Client: The target is the translesion error-prone DNA polymerase V autoproteolytic subunit from Bifidobacteriaceae.

Its sequence is: MNKHSSSPEETHVLSIASLHRAPRPIPEALEAVHAGFPSVAQDYFFSDFSFDENIITHPATTYAVRVAGDSMQGAGIFDGDLLLVDRALDAEDSDIVIAALDGELTVKRLIAQPGVPPYLHPENPRYPNIAISDLQDFLIWGVVIGNYHFLSRKDSSWRPA

The starting design, a 63-residue minibinder, is: GLTSAELQQLFQEFLDKSKEKPLTDAEIEQAEREMLERAGGNEEMQRRIRRMKDMFKRFMGPQ

Predicted starting complex, target first:
């Protein structure tokens, strides 16, 4: 167990899953494992597998995103974490975003204050800021609204092996 | 031909198309063909387009 985000690489996206329209009923198969416990908690939530109904404003555009790397540790985002990302939000100053940089999806804090050239800020002093003007291709894929860092090794299938 | 700003706008428009549902392989391939046609023989633009297409297939397609 390595650990603890000792992978020295930019925090980047491993996989994306829709909360509103999963392409297949995998949550139902996982809920069959949970059906030994009546799924009152899932009936309680707003989305297909939602845990926090009060923070998911746009279920149709909110995605669960698994990440790897250690460049966002100062924001509490660690290797293997699951992020909630809302693609309907316009990114604002200080938002943590999923950004497409030259064909890769990475996680950064957007710094976009009036009168200052905008840049992407990693939350780890080992990594430099990235001026947006220096990027060949830059797109914001979505805004991170939440983070799950799994603390139990017996959790659901959302945790990597 | 195609400028960097125009290419960026095309990428953004296509990204927005995936906002609520995955793109089909046909949609991704069609967008790539149209962008490559507009890039002409510009090898740098072609490389950027193919790189972005691979990202779209990996993260925003049905795969």
């Amino acid at each position: 167990m390595n650990k603890h985000s000792s992978s020295p690489e930019e925090t980047h996206v491993l996989s994306i899953a829709s909360l509103h329209r999963a392409p297949r009923p995998i949550p139902e198969a996982l809920e069959a494992v949970h059906a030994g416990f009546p799924s009152v908690a899932q009936d309680y939530f707003f989305s297909d597998f939602s845990f926090d109904e009060n923070i998911i404003t746009h279920p149709a555009t909110t995605y669960a995103v698994r990440v790897a790397g250690d460049s966002m540790q100062g924001a509490g985002i660690f290797d293997g974490d699951l992020l909630l990302v809302d693609r309907a939000l316009d990114a604002e100053d200080s938002d943590i975003v999923i950004a497409a940089l030259d064909g890769e999806l990475t996680v950064k804090r957007l710094i976009a204050q009036p009168g200052v050239p905008p840049y992407l800020h990693p939350e780890n002093p080992r990594y430099p800021n990235i001026a947006i003007s220096d990027l060949q291709d830059f797109l914001i894929w979505g805004v991170v609204i939440g983070n799950y860092h799994f603390l139990s090794r017996k959790d659901s299938s959302w945790r990597p092996a | 031909g195609l400028t960097s700003a125009e290419l960026q706008q095309l990428f953004q428009e296509f990204l927005d198309k995936s906002k609520e549902k995955p793109l089909t392989d046909a949609e991704i391939e069609q967008a790539e063909r149209e962008m490559l046609e507009r890039a002409g023989g510009n090898e740098e633009m072609q490389r950027r387009i193919r790189r972005m297409k691979d990202m779209f297939k990996r993260f925003m397609g049905p795969q």

Consultant: Every structure and binding change here is a computational prediction, not an experimental observation.

Client: In the first trial, would the Leu15→Glu/Arg48→Glu variant bind the target weaker than the starting design, or stronger?

Consultant: Far weaker, the predictions say. In the starting binder, Leu15 in helix 1 rests against the target's Leu139 and Trp141, while Arg48 in helix 3 forms a salt bridge with the target's Asp137. The variant cannot be placed reliably on the target. One swap puts a charge on a hydrophobic patch and the other sets acid against acid, so either could be responsible.

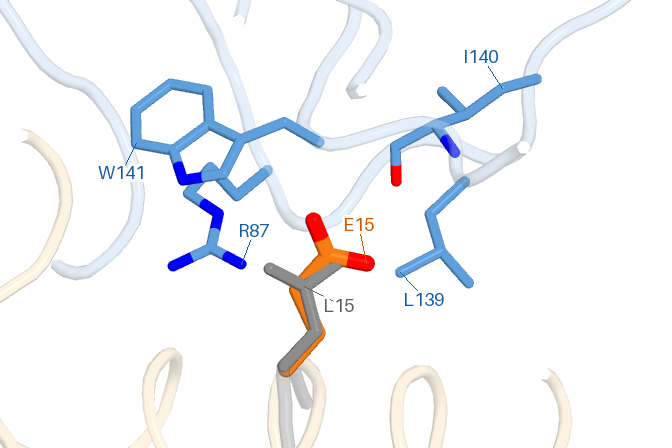
Leu15→Glu is laid onto the earlier pose near target Arg87, Leu139 and Trp141, with the old side chain gray, the new one orange and target residues blue. Here and below, any dashes link polar atoms that lie close in one sampled model; only those that persist from model to model count as bonds in the text.

Client: Does Phe11→Arg/Arg51→Glu help or hurt?

Consultant: It is predicted to hurt badly. The binder's Phe11, in helix 1, lies against target Asp137 and Leu139, and its Arg51, in helix 3, pairs with the charges of target Asp102 and Asp137. No dependable arrangement emerges after the swaps. Losing the ring and reversing a charge between those acids are both plausible causes.

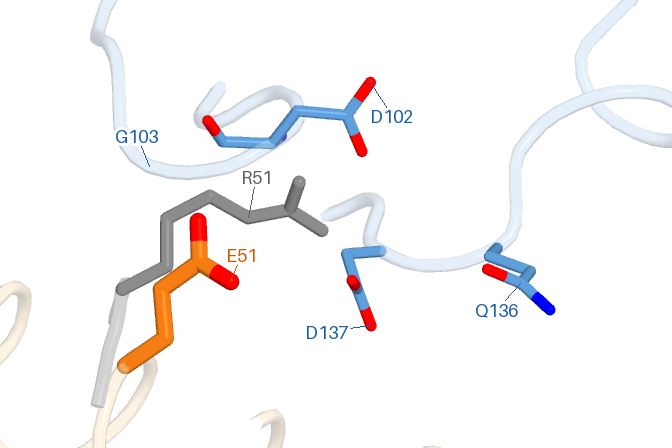
Arg51→Glu is shown with target Asp102, Gly103, Gln136 and Asp137.

Client: Would you expect Leu15→Phe/Pro62→Asn to loosen this binder's hold on the target?

Consultant: Yes, the modelled hold loosens. Binder Phe15 keeps leucine's packing partners and also reaches target Ala100 and Ile140. However, backbone hydrogen bonds disappear between binder position 15 and target Arg87, and between binder Lys19 and target Tyr63. Binder position 62, in a loop, has no lasting contact in either form. The extra packing may not repay the lost bonds.

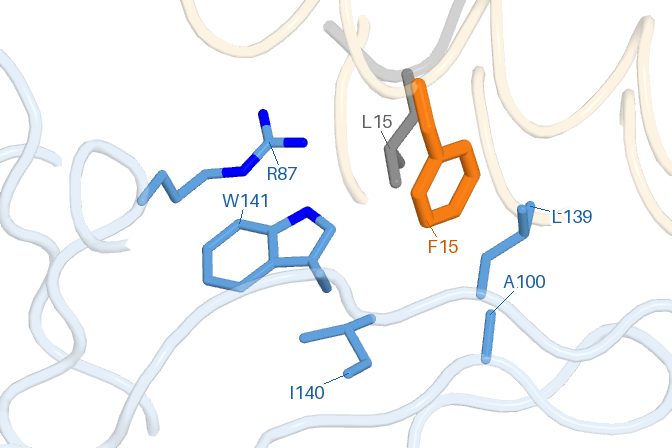
Leu15→Phe is shown among target Arg87, Ala100, Leu139, Ile140 and Trp141.

Client: Would Arg48→Asn alone make binding weaker or stronger?

Consultant: Much weaker, by prediction. The binder's arginine leans on target Gln136 and pairs with target Asp137, whereas asparagine leaves no convincing bound structure. As this is a lone swap, I infer that arginine's reach, its positive charge or both matter greatly here.

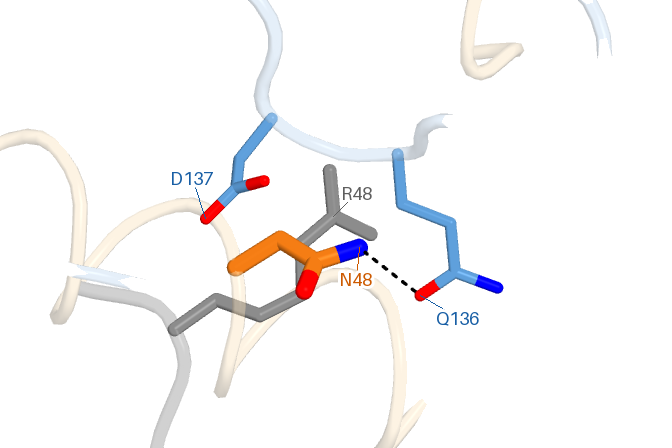
Arg48→Asn is shown beside target Gln136 and Asp137.

Client: Does Phe11→Tyr/Lys19→Gln help or hurt?

Consultant: It hurts severely in the predictions. Binder Lys19, in the loop after helix 1, lies along target Arg87 and has a backbone hydrogen bond to target Tyr63. The variant's placement is too uncertain to read new contacts from. Tyrosine's hydroxyl may fit poorly where the binder's Phe11 meets target Leu139, but this trial cannot separate the swaps.

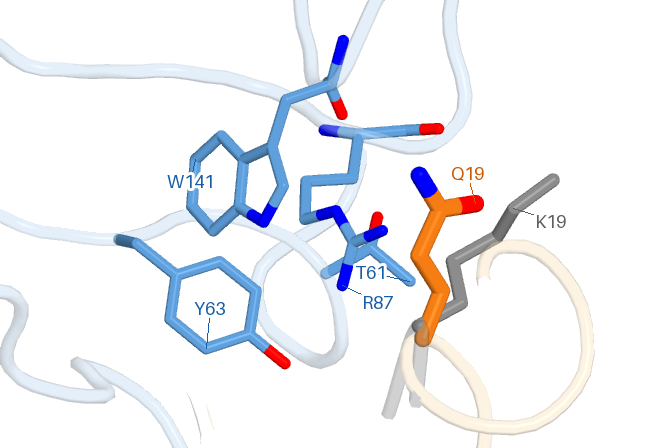
Lys19→Gln is laid onto the earlier pose near target Thr61, Tyr63, Arg87 and Trp141.

Client: Would you expect Lys19→Asp to loosen the hold?

Consultant: Yes, it is predicted to loosen. Binder Asp19 touches target Thr61, hydrogen-bonds to target Tyr63 and forms a salt bridge with target Arg87, which also pairs with binder Asp16. Yet the binder's Phe11 comes off target Asp137, its Gln12 comes off target Leu139, and its Ser18 loses a backbone bond to target Arg87. The new charge pairs seem to come at the expense of how helix 1 sits.

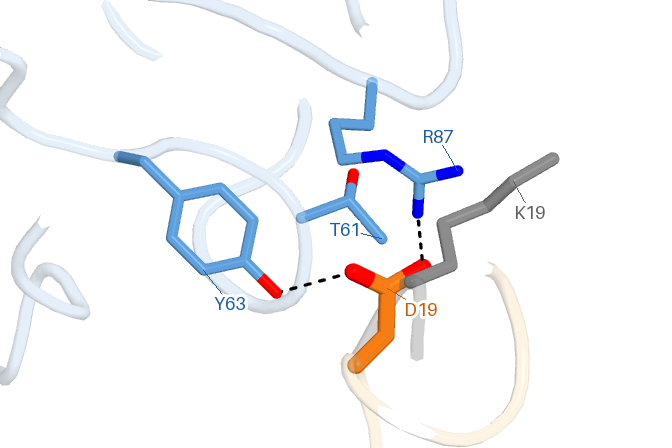
Lys19→Asp is shown with target Thr61, Tyr63 and Arg87.

Client: Would the Glu20→Asp/Arg48→Ala variant bind weaker than the current lead, or stronger?

Consultant: Far weaker, as modelled. Binder Ala48 still touches target Asp137 but cannot form the salt bridge, and binder loop position 20 moves from target Thr61 to Ala60. Helix 1 rearranges its hydrogen bonds, while binder Arg51 loses its bond to the backbone of target Asp102. Given the Arg48→Asn result, the missing arginine is the likelier cause.

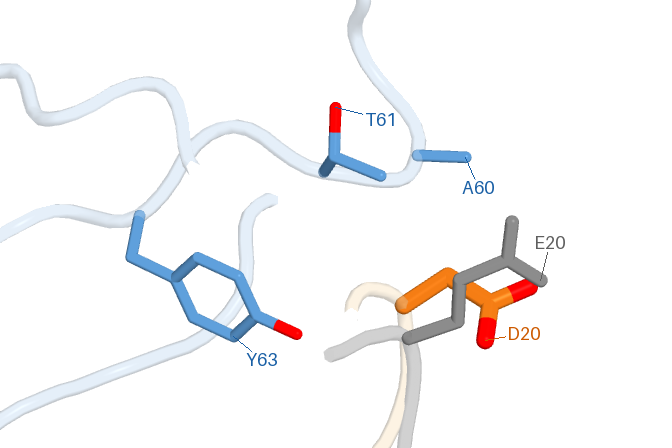
Glu20→Asp is shown near target Ala60, Thr61 and Tyr63.

Client: Does Phe11→Leu help or hurt?

Consultant: It hurts predicted binding, so the starting design remains the current lead. Leucine keeps the contact with target Leu139 but misses target Asp137. Further along, the binder's Ser18 and Lys19 lose their backbone bonds to the target, and its Glu20 leaves target Thr61. Being hydrophobic is apparently not enough, and the ring's shape may help seat this whole stretch.

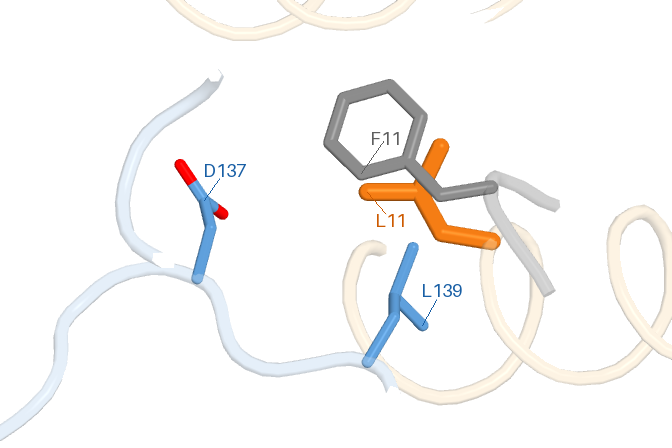
Phe11→Leu is shown with target Asp137 and Leu139.

Client: Would you expect Leu15→Asn/Pro22→Leu to loosen the hold?

Consultant: No, the predicted hold tightens, and this variant becomes the current lead. Binder Asn15 gives up target Trp141, keeps the contact with target Leu139 and the backbone bond to target Arg87, and adds hydrogen bonds to that arginine and the backbone of target Ile140. In the binder's loop, Leu22 settles against target Tyr63, where proline had no lasting contact. An amide suits the polar groups beside a hydrophobic patch, and leucine suits an aromatic ring, so either or both may contribute.

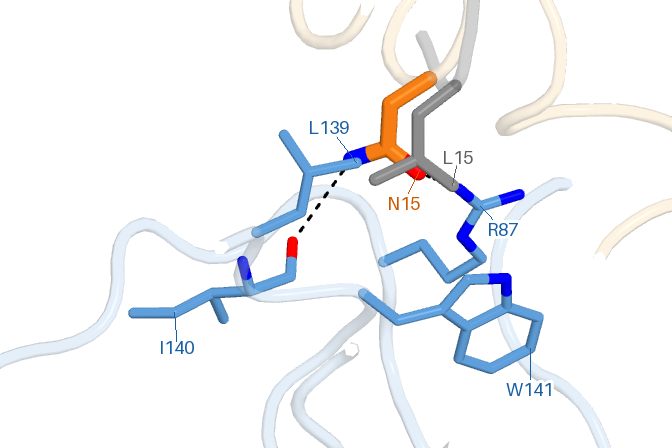
Leu15→Asn is shown among target Arg87, Leu139, Ile140 and Trp141.

Client: Would adding Pro62→Asn make binding weaker or stronger?

Consultant: Stronger, the predictions suggest, so the swap joins the current lead. Neither residue at this binder loop position stays in touch with the target, so the contacts don't explain the gain. It does hint that Leu15→Phe was the trouble in their earlier pairing, although the background differed.

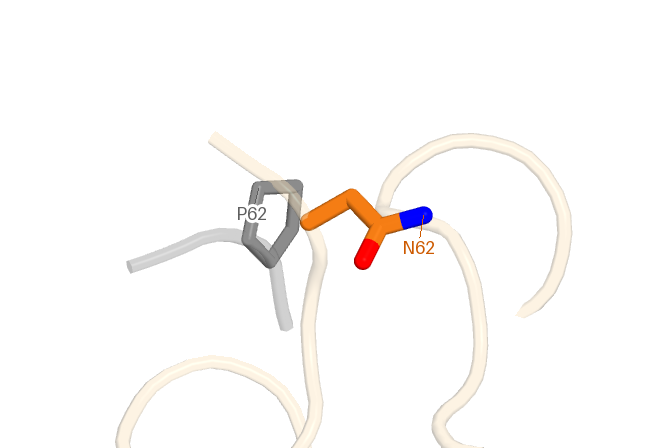
Pro62→Asn is shown with no target residue near enough to draw.

Client: Does Leu23→Pro help or hurt?

Consultant: It helps predicted binding and is carried forward too. Binder position 23 makes no persistent target contact before or after. Its neighbour Leu22, though, now reaches target Ile16, which binder Phe59 lets go. Proline restricts the backbone, so it may hold the loop in a shape that presents that leucine better.

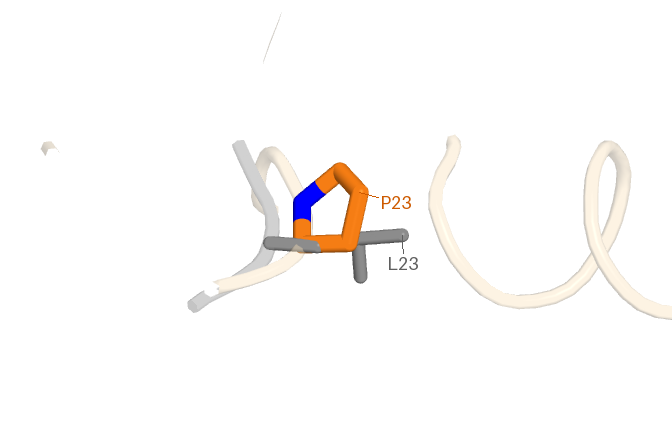
Leu23→Pro is shown with no target residue within drawing range.

Client: Would you expect Arg48→Tyr to loosen the hold?

Consultant: Yes, the computed hold loosens sharply. Binder Tyr48 touches and hydrogen-bonds to target Asp137, but arginine's salt bridge and its contacts with target Gln136 are gone. The binder's Phe11, Glu44 and Arg51 lose contacts as well. A neutral hydrogen bond appears to be a poor substitute for the charge pair.

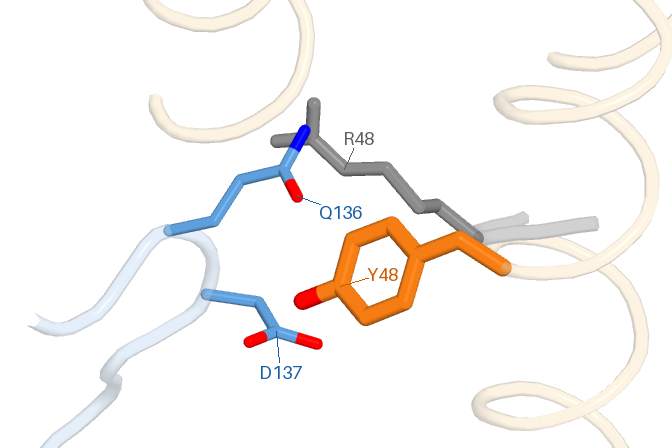
Arg48→Tyr is shown beside target Gln136 and Asp137.

Client: Would the Ser18→Thr variant bind weaker than the current lead, or stronger?

Consultant: Probably neither; they are predicted to be roughly equal, and serine stays. In the current lead, this helix 1 residue bonds to target Arg87 through its backbone. Threonine does the same, which may be why its extra methyl group matters little.

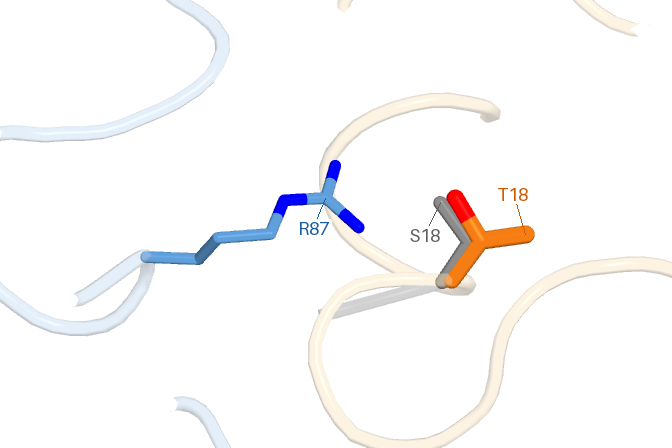
Ser18→Thr is shown next to target Arg87.

Client: Does Phe11→Glu/Leu22→Phe help or hurt?

Consultant: It is predicted to hurt a great deal, and the binder shifts on the target. Its Glu11 keeps neither of the ring's contacts with target Asp137 and Leu139, and its Phe22 keeps neither of leucine's with target Ile16 and Tyr63. The binder's Gln8, Arg48 and Arg51 also lose contacts. Repulsion between the new glutamate and target Asp137 is plausible, but the bulkier loop residue could share the blame.

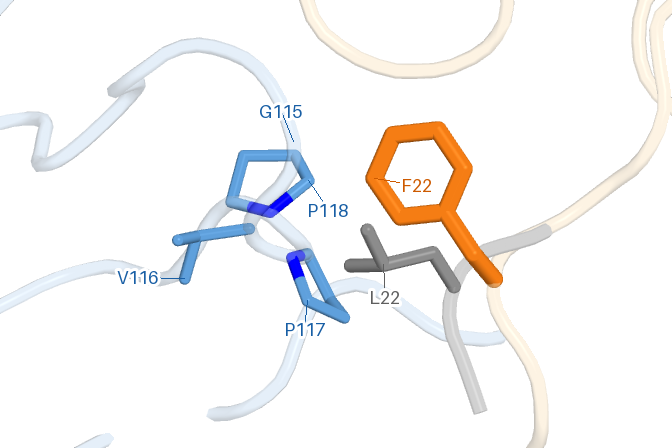
Leu22→Phe is shown with the old binder laid onto the new pose, near target Gly115, Val116, Pro117 and Pro118.

Client: Would you expect Glu20→Asp by itself to loosen the hold?

Consultant: No, the modelled hold is about unchanged, and glutamate stays. The shorter acid trades target Thr61 for neighbouring Ala60, apparently an even exchange. That supports blaming Arg48→Ala for the loss when those swaps came together.

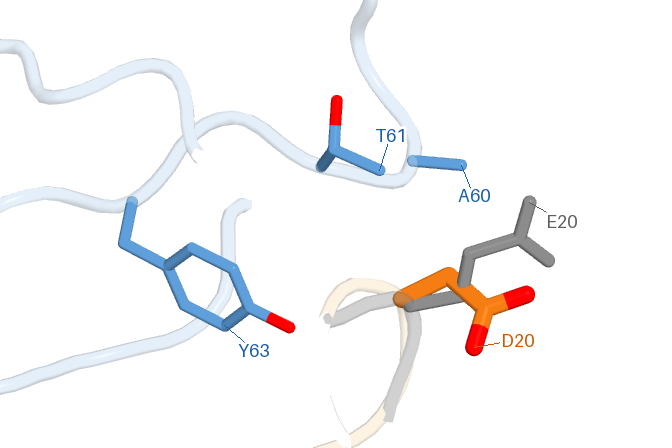
Glu20→Asp is shown alongside target Ala60, Thr61 and Tyr63.

Client: Would the Glu44→His variant bind weaker or stronger?

Consultant: About the same, by prediction, so the current lead stands. The binder's Glu44, in helix 3, hydrogen-bonds to target Gln136, which histidine only grazes. Meanwhile binder Met52 gains contact with target Asp137. Either the bond is worth little or the new packing offsets its loss.

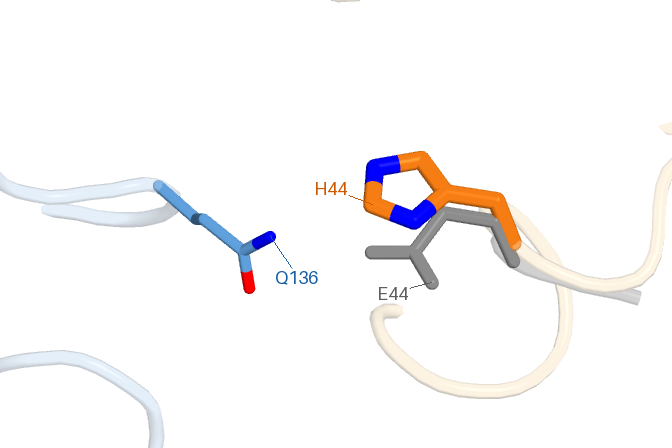
Glu44→His is shown next to target Gln136.

Client: Does Glu44→Asp/Arg51→Trp help or hurt?

Consultant: It hurts heavily, as computed. Binder Arg51 bridges the target's Asp102 and Asp137, lies against its Gly103 and hydrogen-bonds to its Gln136, and tryptophan sustains none of this. Binder Asp44 hardly reaches target Gln136, and the binder's Asn15, Lys19 and Glu20 lose contacts too. Since position 44 tolerates histidine, I suspect the lost arginine, though the trial does not isolate it.

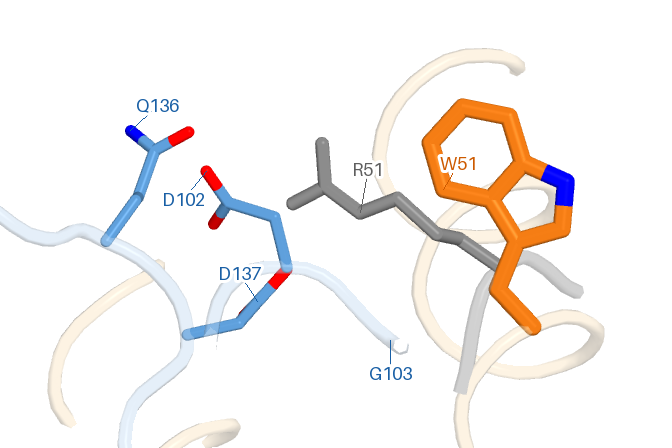
Arg51→Trp is shown with target Asp102, Gly103, Gln136 and Asp137.

Client: Would you expect Ser18→Trp to loosen the hold?

Consultant: No, the predicted hold is much the same, and the swap is not kept. Even tryptophan preserves the backbone bond to target Arg87 without adding a contact, which suggests that side-chain size matters little at this binder position.

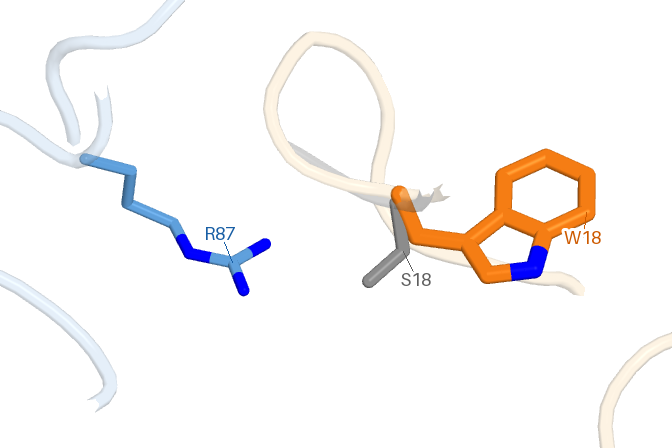
Ser18→Trp is shown beside target Arg87.

Client: Which design comes out best overall?

Consultant: The one carrying Leu15→Asn/Pro22→Leu/Leu23→Pro/Pro62→Asn. It is predicted to bind far better than the starting design, and its interface is modelled with confidence.

Its sequence is: GLTSAELQQLFQEFNDKSKEKLPTDAEIEQAEREMLERAGGNEEMQRRIRRMKDMFKRFMGNQ

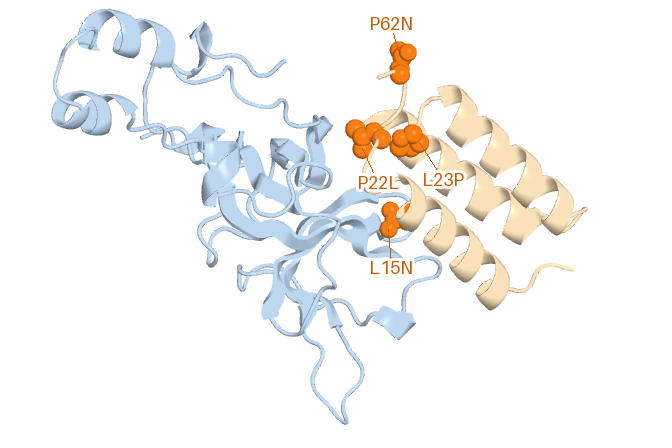
The whole final complex is shown with the target pale blue, the binder pale orange and the side chains that differ from the start as orange spheres.

Client: So what does this target want from a binder?

Consultant: The predictions favor long, positive side chains on helix 3, with binder Arg48 and Arg51 facing the target's Asp102, Gln136 and Asp137. The evidence is firmest for Arg48, since Arg51 is only swapped alongside other residues. On helix 1, they favor phenylalanine at position 11, against target Asp137 and Leu139. They also favor binder Asn15, bonding to target Arg87 and Ile140, together with binder Leu22 on target Ile16 and Tyr63. The binder's Pro23 and Asn62 seem to help indirectly. Its Met55, Phe59 and Met60 cover hydrophobic target residues including Val13, Leu105 and Trp141, though no trial tests them.

Binder positions 18, 20 and 44 tolerate the single swaps tried. The predictions argue against removing either arginine, replacing Phe11, or accepting new contacts that unseat existing ones, as Asp19 and possibly Phe15 do in the binder.